Client: The target is a DUF47 domain-containing protein from Alphaproteobacteria.

Target sequence: MALPKNVFMFGKSKALEHKIDEFLDRLSESALLFDLAIKSYLSDGYSEDFAAKRKDVNDNESAADVLRREIESQLYSQTLIPESRGDVLGLIETLDDVLNLCESSLWAFDIEKPKIPDEHHALFKELTEMVVQSVEALARSSRAFFRDFDRVTYHNHKVMFYETEADKVSTKLKRQIFASKLDLAHKMHLRYFVESIDNIADWSEDVADRLAIYALKRSV

Starting minibinder: SPNYTDEEVVEIVKKAIAEYKAQGITNNDALIRMLKLAFEVSGTHSSDRLHRMYKRAKRIFLADQ

Predicted structure:
Amino acid sequence: MALPKNVFMFGKSKALEHKIDEFLDRLSESALLFDLAIKSYLSDGYSEDFAAKRKDVNDNESAADVLRREIESQLYSQTLIPESRGDVLGLIETLDDVLNLCESSLWAFDIEKPKIPDEHHALFKELTEMVVQSVEALARSSRAFFRDFDRVTYHNHKVMFYETEADKVSTKLKRQIFASKLDLAHKMHLRYFVESIDNIADWSEDVADRLAIYALKRSV
Amino acid sequence: SPNYTDEEVVEIVKKAIAEYKAQGITNNDALIRMLKLAFEVSGTHSSDRLHRMYKRAKRIFLADQ
Repeated sequence: MALPKNVFMFGKSKALEHKIDEFLDRLSESALLFDLAIKSYLSDGYSEDFAAKRKDVNDNESAADVLRREIESQLYSQTLIPESRGDVLGLIETLDDVLNLCESSLWAFDIEKPKIPDEHHALFKELTEMVVQSVEALARSSRAFFRDFDRVTYHNHKVMFYETEADKVSTKLKRQIFASKLDLAHKMHLRYFVESIDNIADWSEDVADRLAIYALKRSV
Repeated sequence: SPNYTDEEVVEIVKKAIAEYKAQGITNNDALIRMLKLAFEVSGTHSSDRLHRMYKRAKRIFLADQ
């Protein structure tokens, strides 16, 4: 039996619906704050503005973690078949990993304070923008899963598109860094940060692939 | 559904790739068909197993582009 479109997966559980929406709002907010933190770092280096934005990402991840635990608790109180519960739990857990990657990447910037030459700033910005777009598309796919699961593949196409673009930009940026006159240790240090940022899009695609599976299983 | 191994499912999906390319469908539509085929052939409801098989098939498909 197929559910009507735009009906929340768990029916009339307004508390669960609200918590899931707020969790996904937190995912989108982490991506936007991540972009702003990277831009601040590129503009002014390590600064109080960057530190404040990193703290905002950390606070947002903490709030999302509380929501995740509450969602998990409420899922065990629902009359779901165990397989469906497991898929939703898995989705929430892997979405949480995306928030954690955003936070971890900014902590690395905070601790290691990489020196990023001006010539690399444009590609770092472009990479970050593609990564943020992949996370935004993932958030939209995740909302679709709960209400209109036929739309999951539509949003997943965008996740995959932006992940592919991020990979292209990351490769171009690594080539630019390694063609420069920086010493090897500095090149390797910058490569670590390029890969840290790019990995967020890779992980977002992995979650989107899981969503496609979960949506397929619901359509039978 | 036969009780195929992960490798056997991936091989079945891989053989379908040439047919999808010959039909001129988009990469995204091909990926959707690959997932559906992996689900049908394997008969599994394990999301982790489906994810592993699909990820392998997708990597093969995109490498041929």

Consultant: None of these binders has been made or assayed, so all structures and outcomes are predictions.

Client: The first step is L50N. In the binder's third helix, Leu50 rests against the target's Ile213. What happens?

Consultant: The variant ranks far worse than the start, which remains the current lead. It has no reliable placement on the target. A polar asparagine probably cannot replace the hydrophobic contact with Ile213.

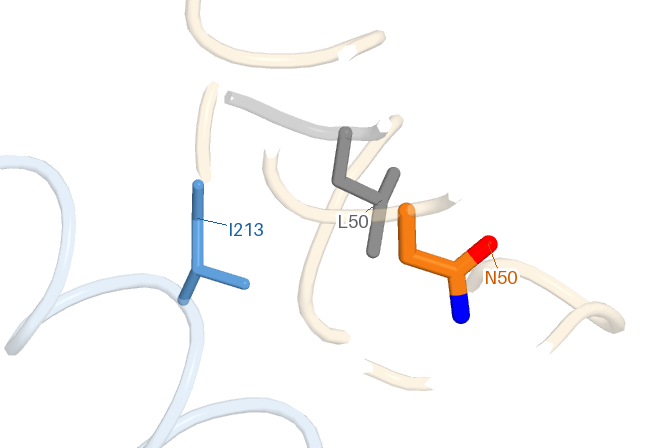
L50N is overlaid on the earlier pose beside target Ile213, with the old side chain gray, the new one orange and the target blue. In every panel, a dashed line is a polar contact in that particular model; a bond that most other predictions lack is treated as absent in the text.

Client: What about H45R? The binder's loop residue His45 hydrogen-bonds through its backbone to target Lys217.

Consultant: This swap outperforms the start in silico and becomes the current lead. Arg45 keeps that bond, adds one to Lys217's backbone, and lies against target Lys217 and Glu83. Its salt bridge to Glu83 likely contributes to the gain.

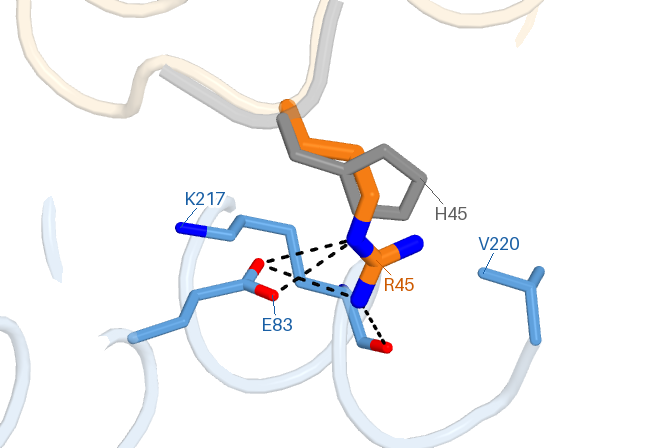
H45R is shown with target Glu83, Lys217 and Val220.

Client: Next come N28W and S47Q together. Binder Asn28, in helix two, touches target His157. Ser47, in helix three, hydrogen-bonds to target Asp87 and Lys217 and touches Tyr214.

Consultant: The pair underperforms badly in silico and is dropped. No dependable pose emerges. Either larger side chain might crowd its site, but their effects cannot be separated.

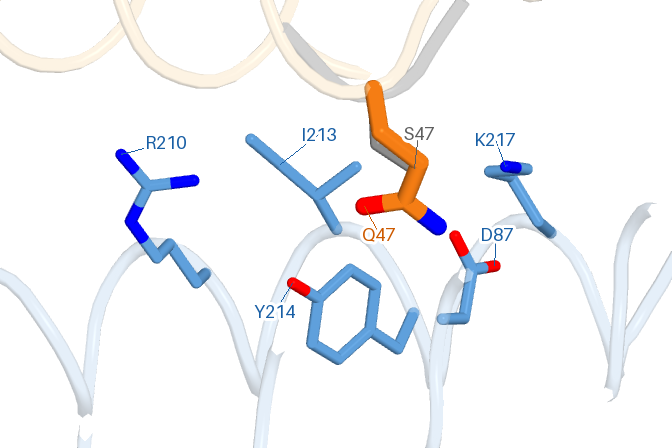
S47Q is overlaid on the earlier pose near target Asp87, Arg210, Ile213, Tyr214 and Lys217.

Client: And L50F with Y54F? Binder Leu50 meets target Ile213, while Tyr54, a turn along, leans on target Asp209.

Consultant: They rank far worse, so the current lead stands. The binding geometry is uncertain. Phenylalanine may be too bulky at position 50, or Tyr54's hydroxyl may matter beside an acidic residue.

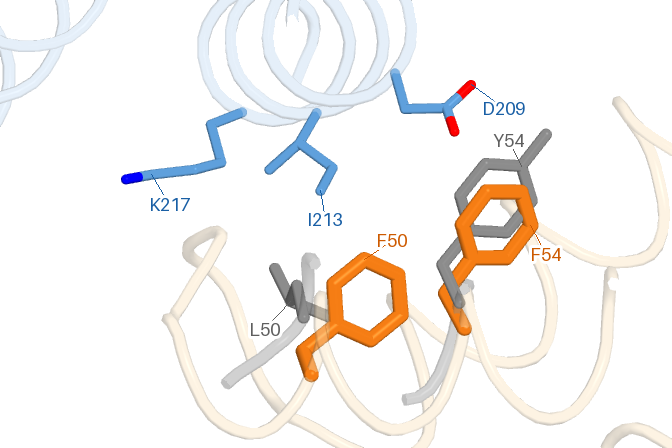
L50F and Y54F are overlaid on the earlier pose near target Asp209, Ile213 and Lys217.

Client: How does H51F fare? In helix three, binder His51 hydrogen-bonds to target Asp206 and contacts Asp209, Arg210 and Ile213.

Consultant: It ranks better and joins Arg45 in the current lead. Phe51 gives up the hydrogen bond but lies against all four residues, and binder Lys55 gains contact and a salt bridge with Asp209. The larger ring probably covers Ile213 and the carbon portions of its charged neighbours more effectively.

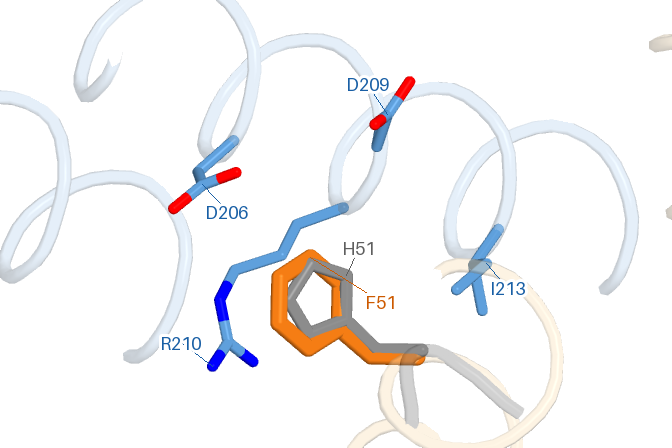
H51F is shown with target Asp206, Asp209, Arg210 and Ile213.

Client: Then D64S. Asp64, near the binder's C-terminus, has no lasting target contact.

Consultant: That step ranks worse, and Asp64 stays. Serine makes no lasting contact either, so the interface does not explain the drop.

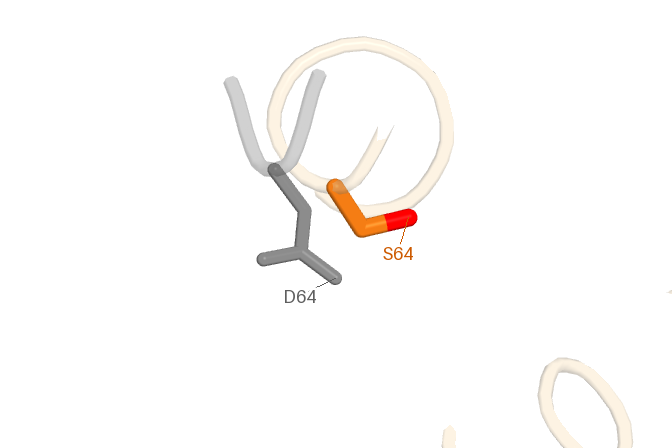
D64S is shown with no target residue close enough to draw.

Client: What of L35F? Leu35, in the binder's second helix, nestles against target Ala212, Ile213 and Leu216.

Consultant: In silico it underperforms by a wide margin, so leucine is retained. Phe35 still touches Ala212 and Ile213 but loses Leu216. A rigid ring seems to fit this hydrophobic patch poorly.

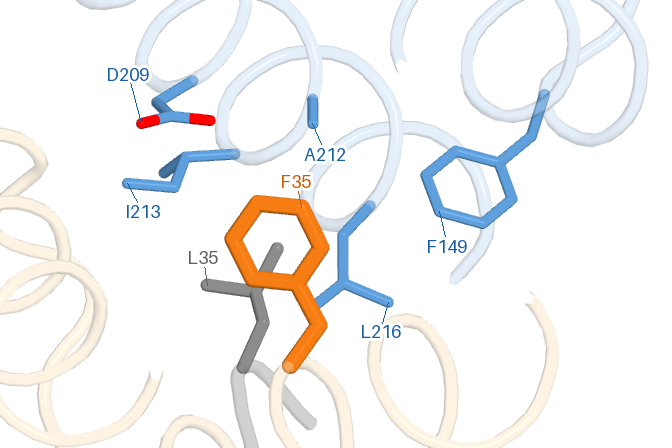
L35F is shown with target Phe149, Asp209, Ala212, Ile213 and Leu216.

Client: On the same helix is I32K. Binder Ile32 sits against target Phe149 and Thr153.

Consultant: The ranking is about level, and Ile32 stays. Lys32 keeps Phe149, loses Thr153 and forms a salt bridge with target Asp150. The new charge pair may offset the lost packing.

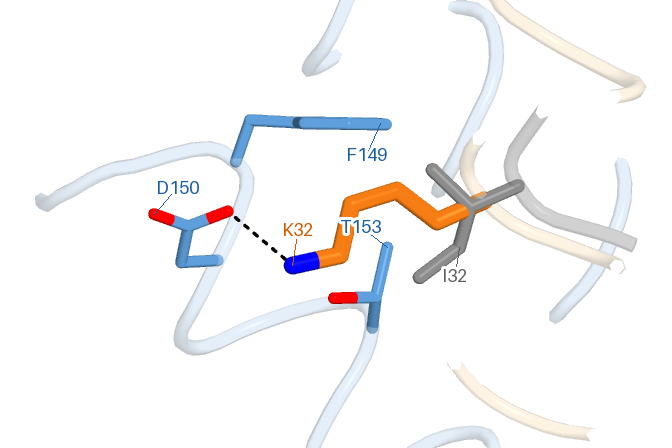
I32K is shown with target Phe149, Asp150 and Thr153.

Client: Now K14L plus S46D. Neither Lys14, in the binder's first helix, nor Ser46, in its loop, touches the target consistently.

Consultant: Together they outperform the current lead in silico, and both are carried forward. Neither new residue makes a steady target contact, so contacts offer no explanation. Aspartate might stabilize the start of helix three, but neither swap can be credited alone.

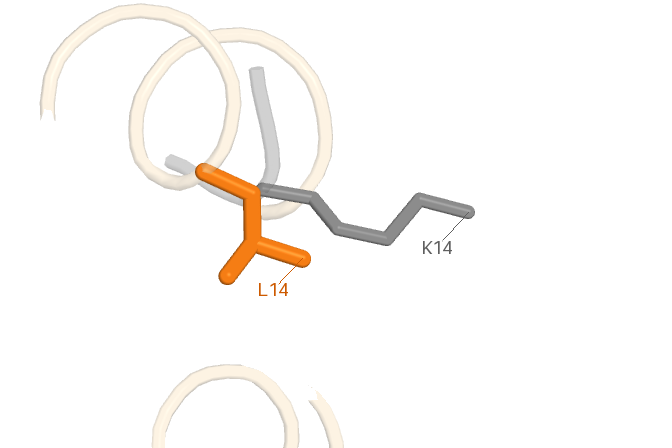
K14L is shown with no target residue within drawing range.

Client: What about N28T with L31I? In helix two, binder Asn28 touches and hydrogen-bonds to target His157, and Leu31 meets target Met160.

Consultant: This combination ranks worse and is set aside. Thr28 and Ile31 preserve those contacts, leaving the cause unclear. Both branch close to the backbone, which may suit a helix less well.

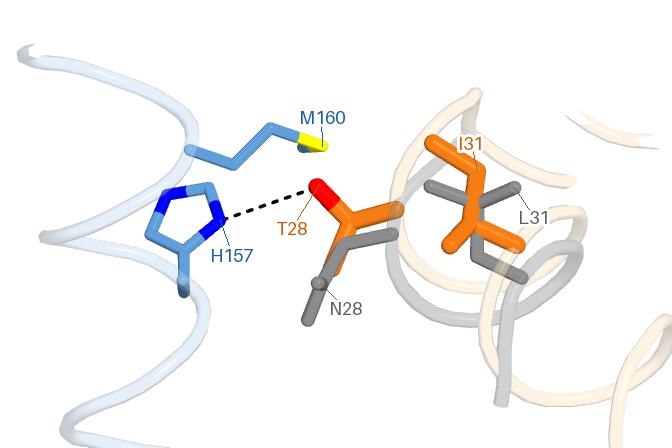
N28T and L31I are shown with target His157 and Met160.

Client: And F51Q with K55H? Binder Phe51 covers target Asp206, Asp209, Arg210 and Ile213, while Lys55 forms salt bridges with both aspartates.

Consultant: The result ranks far worse, and neither swap is kept. Gln51 touches Ile213 and hydrogen-bonds to Arg210 and Asp206's backbone, while His55 hydrogen-bonds to Asp209. The binder shifts, and its Lys36 loses contact with target Leu216. The new hydrogen bonds apparently cannot replace the ring and salt bridges.

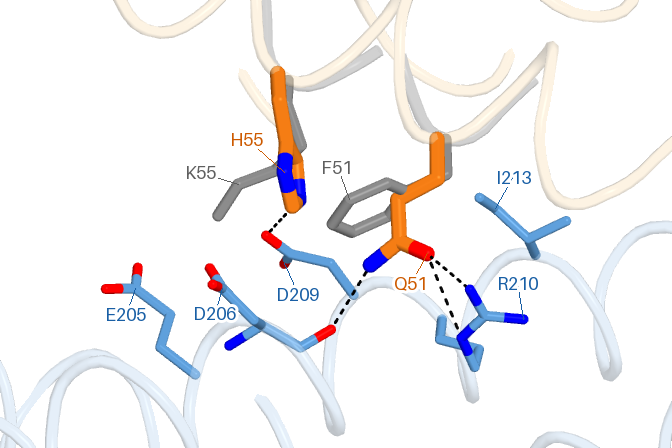
F51Q and K55H are shown with target Glu205, Asp206, Asp209, Arg210 and Ile213.

Client: D64Q returns to binder Asp64, which still has no stable partner on the target.

Consultant: It roughly ties with the current lead, which is unchanged. Gln64 also lacks a partner. Glutamine favors helices more than serine does, which might explain why the two swaps differ.

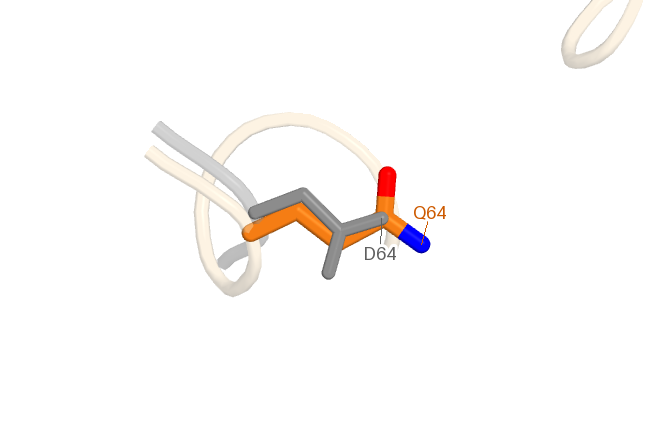
D64Q is shown with no target residue near enough to include.

Client: How about D48W with F51N? In helix three, binder Asp48 forms a salt bridge with target Arg210, and Phe51 spans Asp206, Asp209, Arg210 and Ile213.

Consultant: These underperform heavily in silico and are discarded. Trp48 only grazes Arg210, and Asn51 retains just Ile213. Losing the charge pair, the aromatic packing or both could be responsible.

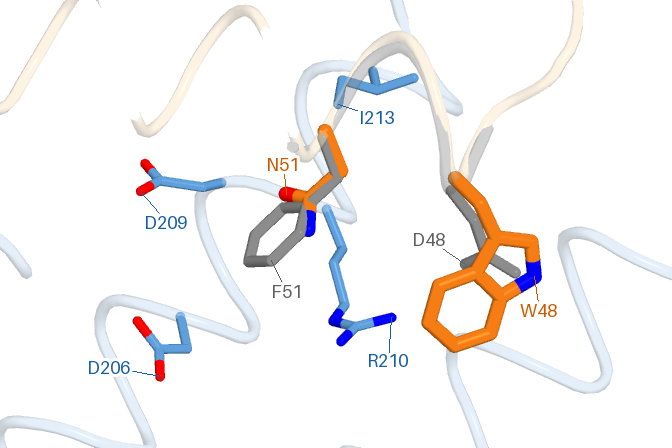
F51N and D48W are shown with target Asp206, Asp209, Arg210 and Ile213.

Client: Next, L35I and D48F. Binder Leu35 now contacts target Phe149, Ala212, Ile213 and Leu216, and Asp48 pairs with target Arg210.

Consultant: The variant ranks worse, so the current lead holds. Ile35 keeps only Ile213 and Leu216, and Phe48 merely brushes Arg210. Reduced packing and the missing salt bridge are both plausible causes.

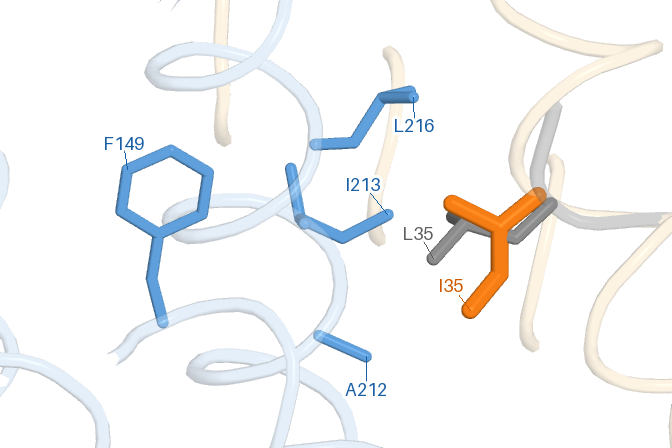
L35I is shown with target Phe149, Ala212, Ile213 and Leu216.

Client: What does L14M do? Binder Leu14 makes no persistent target contact.

Consultant: The ranking hardly moves, and Leu14 stays. Met14 makes none either, suggesting that either hydrophobic side chain serves here.

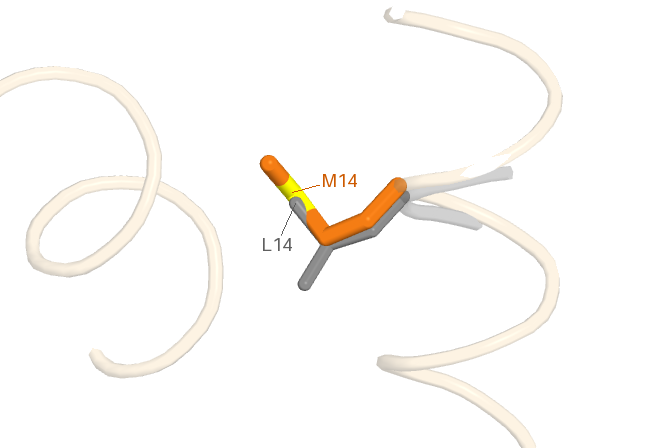
L14M is shown with no target residue close enough to appear.

Client: And F51Y? Binder Phe51 lies across target Asp206, Asp209, Arg210 and Ile213.

Consultant: Tyrosine ranks about the same, so Phe51 remains. Tyr51 keeps all but the Asp206 contact. The aromatic ring appears to be what counts, with no evident benefit from the hydroxyl.

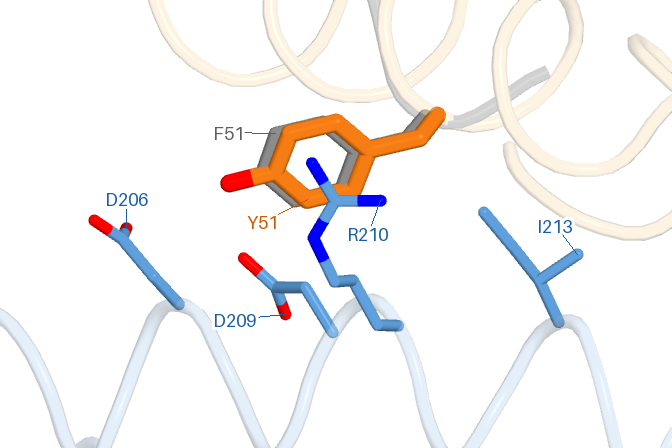
F51Y is shown with target Asp206, Asp209, Arg210 and Ile213.

Client: Which design ranks best overall?

Consultant: The one carrying K14L, H45R, S46D and H51F. It ranks far better than the start, and its interface is predicted with confidence.

Final sequence: SPNYTDEEVVEIVLKAIAEYKAQGITNNDALIRMLKLAFEVSGTRDSDRLFRMYKRAKRIFLADQ

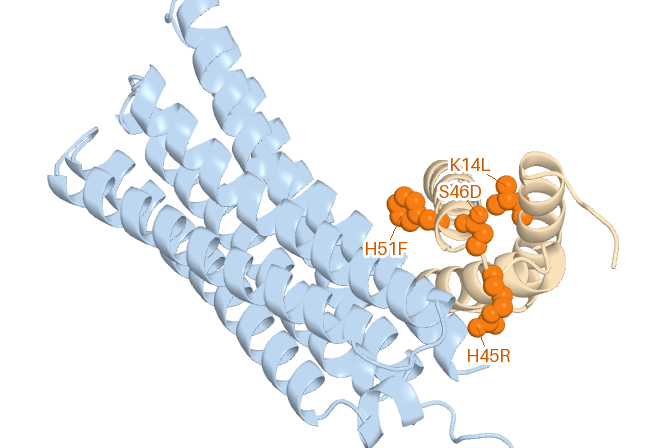
The whole final complex shows the target in pale blue, the binder in pale orange and the side chains changed from the start as orange spheres.

Client: So what does this target want from a binder?

Consultant: The predictions favor a closely fitted hydrophobic centre: leucines at binder positions 35 and 50 and phenylalanine or tyrosine at 51, all meeting target Ile213. Binder Leu31, Ile32, Lys36 and Phe39 extend the packing across target Phe149, Thr153, Met160, Leu216 and Val220, and position 32 also accepts lysine.

Around that centre, they favor complementary charges. Binder Arg45 pairs with target Glu83, Asp48 with Arg210, and Lys55 and Lys58 with the acidic stretch of Glu205, Asp206 and Asp209. The binder's small polar Asn28 and Ser47 supply hydrogen bonds.

They disfavor asparagine at 50, phenylalanine at 35 and, away from the interface, serine at 64. Amides at 51 and aromatics at 28, 48 or 50 also look best avoided, though that evidence comes only from paired swaps.